The starting design is an antibody Fv set against the probable DNA replication complex GINS protein PSF1 of Dictyostelium discoideum. All effects on binding described here come from predicted structures, and neither the structures nor the effects are measured in a laboratory.

Target sequence: MFTKTAIELIKELRGTDSIPHYNDTSIKATIDEMIALYEDLIKTITEHKEQKKEPFYLQHAITFHNSINRDKRCILAYLNERLNRIKEYRWSSGQSLLPDQLKERLSQNEIQFFSEYDKILTEYNSKVGLDLTIDPQPPKELYIEVRVIKELGEVVLNSGCTVNLNLNTTHFLKRSDITNLVKNGSLEHII

Starting design: VH: QVQLVQSGAEVKKPGASVKVSCKAFGYTFTGYYMHWVRQAPGQGLEWVGWIYPNSGGTKYAQKFQGRVTMTRDTSISTAYMELSRLRSDDTAVYYCARLGDSYRESGFYFDYWGQGTMVTVSS VL: DIQMTQSPSSVSASVGDRVTIACRASQSISNYLNWYQQRPGKAPQLLIYAASSLQSGVPSRFSGSGSGTDFTLTINSLQPEDFATYYCQQYYSTPYTFGGGTKLEIK

In silico complex, binder last:
Amino acid sequence: MFTKTAIELIKELRGTDSIPHYNDTSIKATIDEMIALYEDLIKTITEHKEQKKEPFYLQHAITFHNSINRDKRCILAYLNERLNRIKEYRWSSGQSLLPDQLKERLSQNEIQFFSEYDKILTEYNSKVGLDLTIDPQPPKELYIEVRVIKELGEVVLNSGCTVNLNLNTTHFLKRSDITNLVKNGSLEHII
Amino acid sequence: QVQLVQSGAEVKKPGASVKVSCKAFGYTFTGYYMHWVRQAPGQGLEWVGWIYPNSGGTKYAQKFQGRVTMTRDTSISTAYMELSRLRSDDTAVYYCARLGDSYRESGFYFDYWGQGTMVTVSS
Amino acid sequence: DIQMTQSPSSVSASVGDRVTIACRASQSISNYLNWYQQRPGKAPQLLIYAASSLQSGVPSRFSGSGSGTDFTLTINSLQPEDFATYYCQQYYSTPYTFGGGTKLEIK
């Protein structure tokens, strides 16, 4: 059955949460299969062009064509998924340097891709004055201004911070930390 | 769950060889690097090398190059470390350890260790 | 090779104390540093990876900090089960090297 080696490339990636070693051998074998299928396709077309067309000839040509396309799609999917995992590693690590364990798994072109991707991120972060890999969550509308209605004294918030909530004082506090205190009337939201 | 089970303790004379096995359970053996780390009595940890079971590829610390051979048998999910021309300073507990990594995490670390194999080299 | 120097070599402390362990690399290793705990007679267990990331299941009293060459492991409110030897380990470049260890003794 054609395309077995190409499908096994995809299975290799699906079977792990890591970036496996670049499978040069299977990529080469799949490309060799595509070349052989293309040669068989051309031979099939040429032989039937010179004689009469038969239904089995067309079925063979379609099978070769579809197998070539499947091999091509599998290789492109394999390579693209590896590049996506390399990009995700750059984001999660926040580091411009590859450790040896990862570098040994990558092709030369993939190492160069990481370097170019890192340059793009570093230039963008420099221009916006932020490191986008630090706390990627968007800020919520989290802080409200409140007035203390009931004397609470020293309170440990859910975030672990300690604040003094003395009667009639005003504070700018995280909504999630004080929702119950606003609900029970101890704090009043200042509009 | 993931488990690494090593062969039993060995007593050897100087100049002999020892072969330690590490059988893996509960995960795809060929999908993870296997490392070997040793610890002399009362001393710290020393990295020996790794094997990648899928390809059989290896890398050794230069200190052990020429004396260590790491192999595997993928049919029984077992890694081996053989150390030759043993010296008394090779007396140590030898651990196999799986390298945990994920492209979604920022680290490379030994997430599962074997129980250790004591190798004693004495005259 | 990257030398990992760990200090102190041993510490005696009481339950509830705060303990800090230092680790220095002979060259920059970015944040490619792990901390392991080894109890007597057992294999090491990961505490912290990437200098400061706490492994799942590790108590929050453990924390790590540092980047480049200087790293610390901090144990807040020491517990009896924290009696062990602690190792730093760089994973930037082979050979992967460990610090000499810090033995933590209770009392």

Residues are numbered sequentially along each chain. In CDR-H3, heavy-chain Tyr103 lies between the target's Asp17 loop and its helical Arg85 and Glu88, while heavy-chain Phe108 meets target Tyr89, Pro99, Gln101 and Leu102. Heavy-chain Lys59 and Asp101 form salt bridges with target Glu104 and Arg105, respectively. The light chain follows the target from Gln95 to Gln101. Each design is compared with the reference, the best design so far.

## Design 1: heavy-chain 105

Q: What does asparagine in place of heavy-chain Glu105, in CDR-H3, do?

A: It is expected to enhance affinity, and this design becomes the reference. Both side chains only graze target Ser92, so the contacts do not explain the gain. Removing a negative charge may suit a site that includes target Asp17 and Glu88.

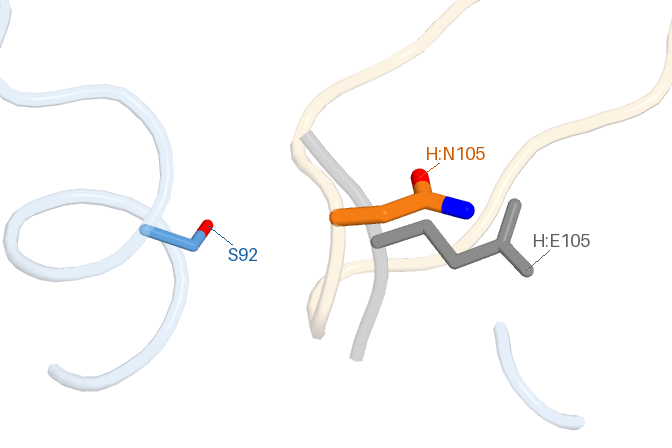
Asparagine (new, orange) in place of heavy-chain Glu105 (old, gray), with target Ser92 (blue). Only one of the repeated predictions is pictured each time, with dashes for its possible hydrogen bonds; only those that persist from model to model count as bonds in the text.

## Design 2: heavy-chain 57 and 105

Q: What follows from tyrosine in place of heavy-chain Gly57, in CDR-H2, and serine in place of heavy-chain Asn105?

A: Predicted binding is slightly reduced, so the reference stands. The tyrosine reaches target His21 where glycine has no steady contact, and the serine still skims target Ser92. The pose shifts, which may offset the added contact.

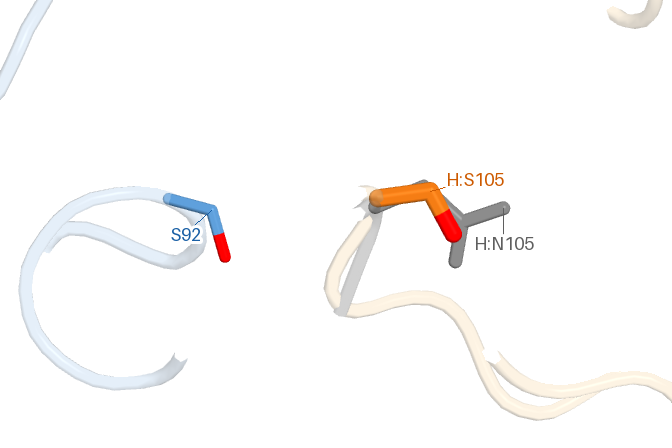
Serine in place of heavy-chain Asn105, with target Ser92.

## Design 3: light-chain 32, heavy-chain 105

Q: How does tryptophan in place of light-chain Tyr32, in CDR-L1, fare with serine in place of heavy-chain Asn105?

A: The predicted effect is negative, and neither is kept. Tryptophan still covers target Gln95, Leu97 and Pro99 and adds Leu98, but loses tyrosine's hydrogen bond to the Leu97 backbone. The pose shifts, and heavy-chain Phe108 leaves target Tyr89 and Gln101. The larger ring may fit this loop poorly.

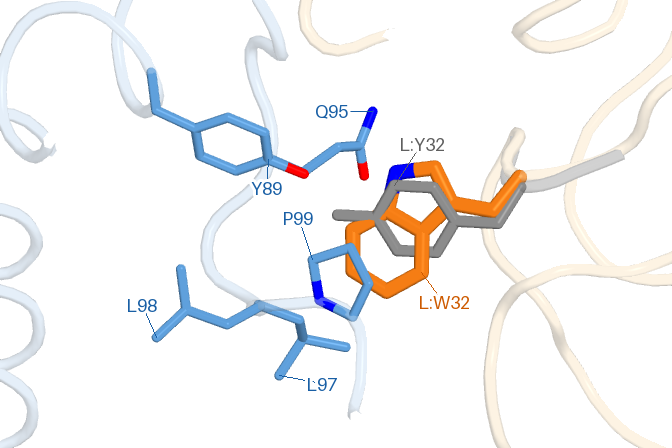
Tryptophan in place of light-chain Tyr32, with target Tyr89, Gln95, Leu97, Leu98 and Pro99.

## Design 4: aspartate at light-chain 30

Q: What about aspartate in place of light-chain Ser30, in CDR-L1, again with serine in place of heavy-chain Asn105?

A: The pair is predicted to diminish binding and is dropped. Aspartate rests against target Gln95 without the hydrogen bond serine makes, perhaps because a carboxylate cannot donate one. Light-chain Tyr32 also loses its packing against target Leu97.

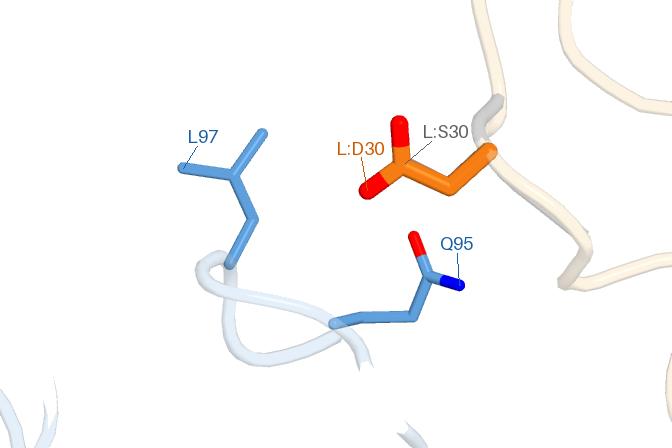
Aspartate in place of light-chain Ser30, with target Gln95 and Leu97.

## Design 5: glycine at light-chain 30

Q: And glycine in place of light-chain Ser30, with serine in place of heavy-chain Asn105?

A: Predicted binding is slightly improved, and both mutations enter the reference. Glycine also gives up the hydrogen bond to target Gln95, but the backbone of light-chain Asn31 now makes one. Only position 30 differs from the previous design, so glycine suits it better than aspartate, possibly by letting the loop settle.

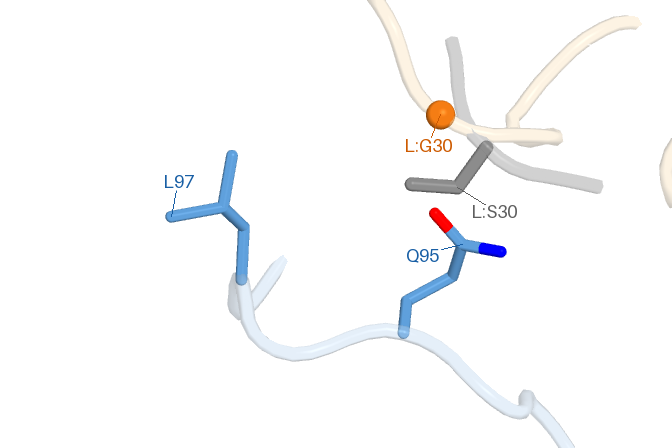
Glycine in place of light-chain Ser30, with target Gln95 and Leu97.

## Design 6: tyrosine at light-chain 30

Q: What does tyrosine in place of light-chain Gly30 do alone?

A: It is expected to reduce affinity, so glycine stays. The ring gains contact with target Gln95 and Leu97, but light-chain Asn31 loses its backbone bond to the former and light-chain Tyr32 its packing against the latter. Bulk here seems to displace useful neighbors.

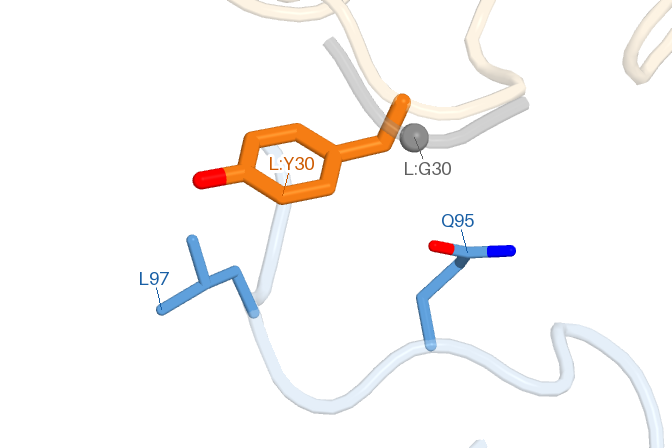
Tyrosine in place of light-chain Gly30, with target Gln95 and Leu97.

## Design 7: heavy-chain 52, light-chain 30

Q: What comes of histidine in place of heavy-chain Tyr52, in CDR-H2, and serine in place of light-chain Gly30?

A: Predicted binding is greatly reduced, and the reference holds. The original residues only brush target His21 and Gln95, respectively. The new complex cannot be modelled reliably, leaving the size of the loss unexplained.

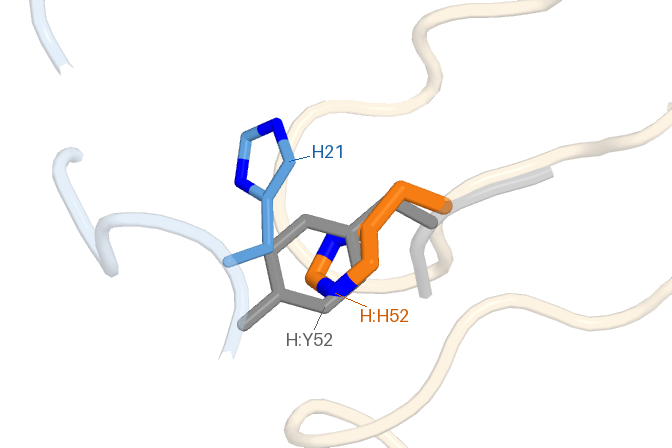
Histidine in place of heavy-chain Tyr52, with target His21.

## Design 8: light-chain 30 and 55

Q: How does serine in place of light-chain Gly30 combine with glutamate in place of light-chain Gln55, in CDR-L2?

A: The predicted effect is negative, and both are discarded. Position 30 still grazes target Gln95, and position 55 stays out of steady contact. Elsewhere, heavy-chain Trp50 and Leu99 part from target Glu104 and Gln101, respectively, suggesting an indirect cost.

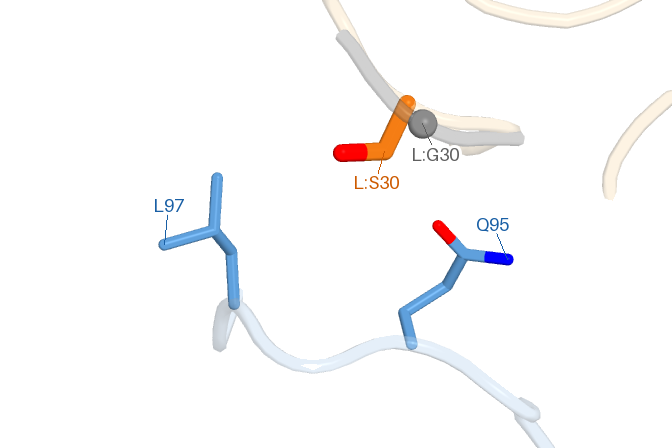
Serine in place of light-chain Gly30, with target Gln95 and Leu97.

## Design 9: heavy-chain 107, light-chain 30

Q: What happens with alanine in place of heavy-chain Gly107, in CDR-H3, and serine in place of light-chain Gly30?

A: Together they are predicted to diminish binding and are not retained. Neither residue at 107 holds a target contact. The serine leans on target Gln95, but the pose moves and light-chain Asn31 loses hydrogen bonds to target Ser93 and Gln95. Either glycine may permit a useful loop shape.

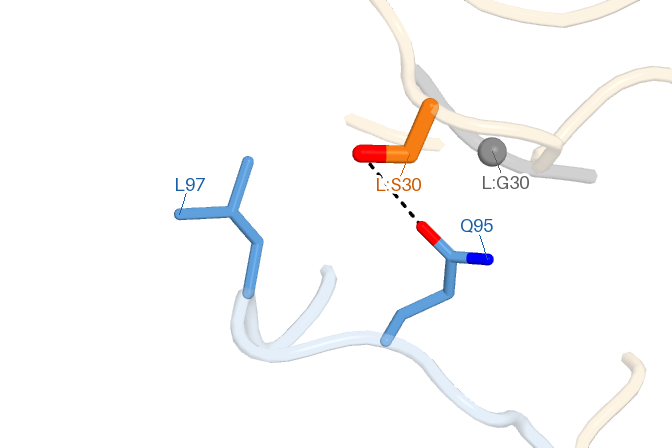
Serine in place of light-chain Gly30, beside target Gln95 and Leu97.

## Design 10: heavy-chain 102, light-chain 30

Q: What results from histidine in place of heavy-chain Ser102, in CDR-H3, and serine in place of light-chain Gly30?

A: The combination is expected to reduce affinity, leaving the reference unchanged. Heavy-chain Ser102 hydrogen-bonds to the side chain and backbone of target Asp17, whereas histidine makes no lasting contact. A small hydroxyl probably fits better, though the light-chain serine, which skims target Gln95 and Leu97, may share the cost.

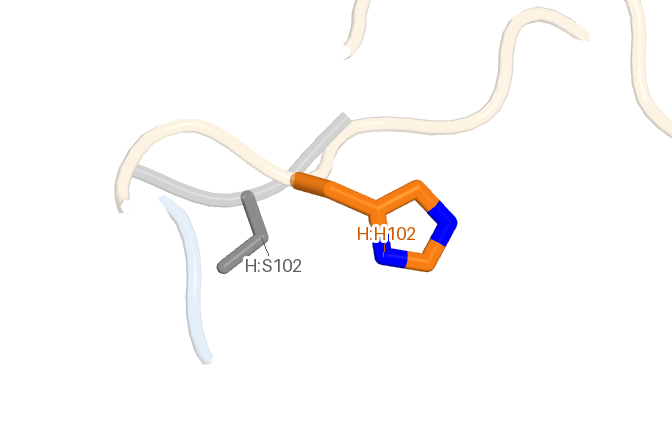
Histidine in place of heavy-chain Ser102, with no target residue near enough to draw.

## Design 11: CDR-H3 and CDR-L3

Q: What is the effect of glutamine in place of heavy-chain Leu99, alanine in place of heavy-chain Ser106 and tryptophan in place of light-chain Tyr96?

A: The set is predicted to boost binding and joins the reference. Glutamine hydrogen-bonds to target Gln101, which leucine merely lies against. Alanine keeps serine's contact with target Tyr89, Ser92 and Ser93, minus a backbone hydrogen bond to Tyr89. Tryptophan forfeits tyrosine's bond to the target Gln101 backbone. Pairing amide with amide is a plausible source of the gain, but no mutation is isolated.

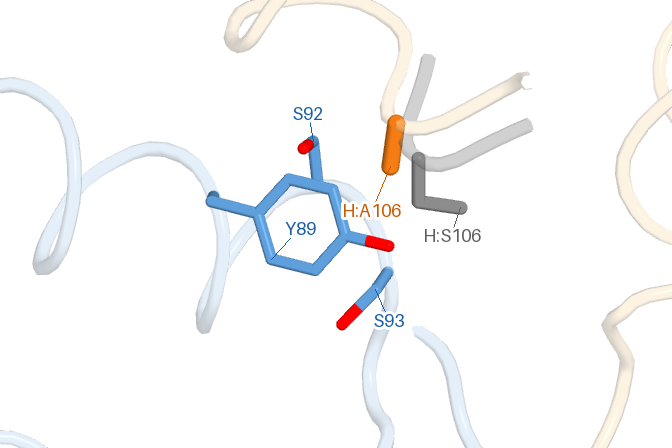
Alanine in place of heavy-chain Ser106, with target Tyr89, Ser92 and Ser93.

## Design 12: CDR-H2, CDR-H3 and CDR-L1

Q: What if the heavy chain takes asparagine in place of Lys59, tyrosine in place of Asp101, lysine in place of Ser102 and asparagine in place of Ala106, with tryptophan in place of light-chain Tyr32?

A: The predicted effect is strongly negative, and nothing is kept. No trustworthy pose emerges. Removing the salt-bridge partners of target Glu104 and Arg105 is a likely cost, as is losing the tyrosine that bonds to the target Leu97 backbone.

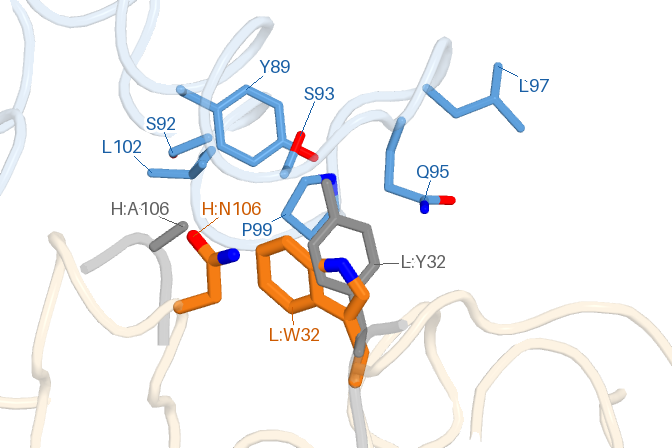
Tryptophan in place of light-chain Tyr32 and asparagine in place of heavy-chain Ala106, with target residues including Tyr89, Ser93, Leu97 and Pro99.

## Design 13: loops of both chains

Q: What follows from serine in place of heavy-chain Tyr52, arginine in place of heavy-chain Tyr103, serine in place of light-chain Asn31 and leucine in place of light-chain Trp96?

A: Predicted binding is reduced, and the reference remains. Arginine forms salt bridges with target Asp17 and Glu88, but sits near the like charge of Arg85 and loses tyrosine's contact with Ile19. Heavy-chain Ser52 releases target His21, light-chain Ser31 lacks the bond to target Ser93, and light-chain Leu96 falls short of target Gln101. Any of these may outweigh the new bridges.

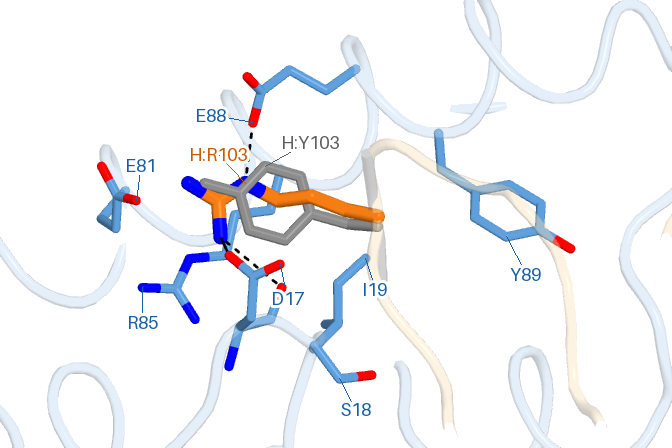
Arginine in place of heavy-chain Tyr103, with target residues including Asp17, Ile19, Arg85 and Glu88.

## Design 14: CDR-H3 and the light-chain loops

Q: What if the heavy chain takes valine in place of Gly100 and asparagine in place of Ser105, and the light chain aspartate in place of Ser28, arginine in place of Ala50 and tyrosine in place of Thr94?

A: The predicted effect is slightly positive, and all are carried forward. Where threonine only grazes target Asp100, tyrosine spreads over Asp100, Gln101 and Glu104, hydrogen-bonding to Glu104 and, through its backbone, to Asp100. The long arginine newly bonds to the target Ser92 backbone. The other mutations make little or no contact, so these two are the likelier contributors, though neither is tested alone.

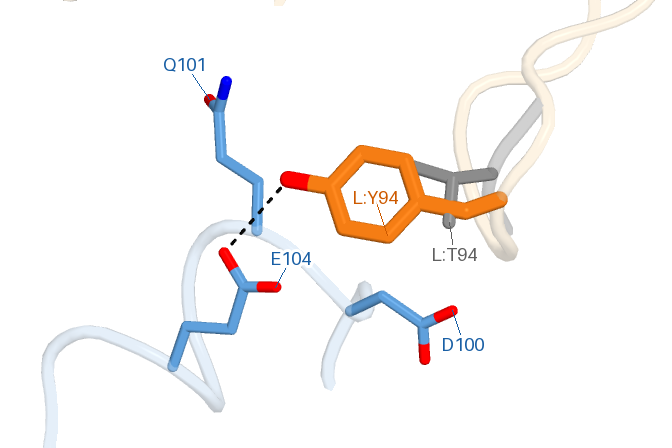
Tyrosine in place of light-chain Thr94, with target Asp100, Gln101 and Glu104.

## What the predictions favor

Design 14 is the best overall, with a confidently modelled interface and predicted binding much improved over the start.

Final design: VH: QVQLVQSGAEVKKPGASVKVSCKAFGYTFTGYYMHWVRQAPGQGLEWVGWIYPNSGGTKYAQKFQGRVTMTRDTSISTAYMELSRLRSDDTAVYYCARQVDSYRNAGFYFDYWGQGTMVTVSS VL: DIQMTQSPSSVSASVGDRVTIACRASQDIGNYLNWYQQRPGKAPQLLIYRASSLQSGVPSRFSGSGSGTDFTLTINSLQPEDFATYYCQQYYSYPWTFGGGTKLEIK

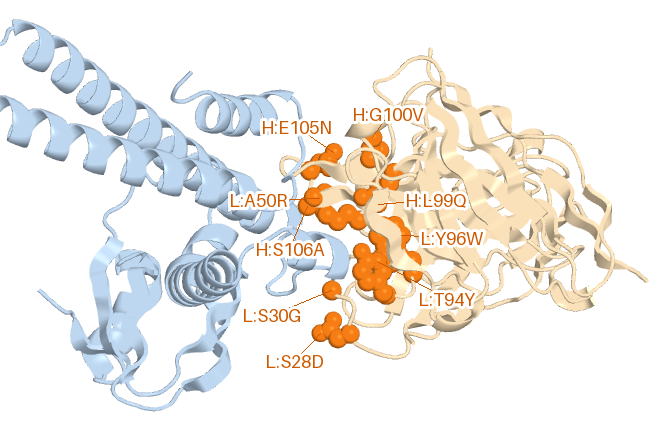
The final complex, with the target pale blue, the binder pale orange and side chains that differ from the start as orange spheres.

The predictions favor an aromatic core: heavy-chain Tyr103 beside target Ile19 and Arg85, heavy-chain Phe108 on target Pro99, and light-chain Tyr32 and Tyr92 along the target's Leu97 loop. Around it, the best design keeps heavy-chain Lys59 and Asp101 opposite the charges of target Glu104 and Arg105, and a small hydroxyl at heavy-chain 102 for target Asp17. Asparagine is favored over glutamate at heavy-chain 105. Hydrogen-bonding side chains at heavy-chain 99 and light-chain 50 and 94 also look useful, though only combined mutations support them.

The predictions argue against tyrosine or aspartate at light-chain 30 and, less cleanly, against tryptophan at light-chain 32 or replacing heavy-chain Tyr52 or Gly107. An added contact seems worth little here when it unsettles its neighbors.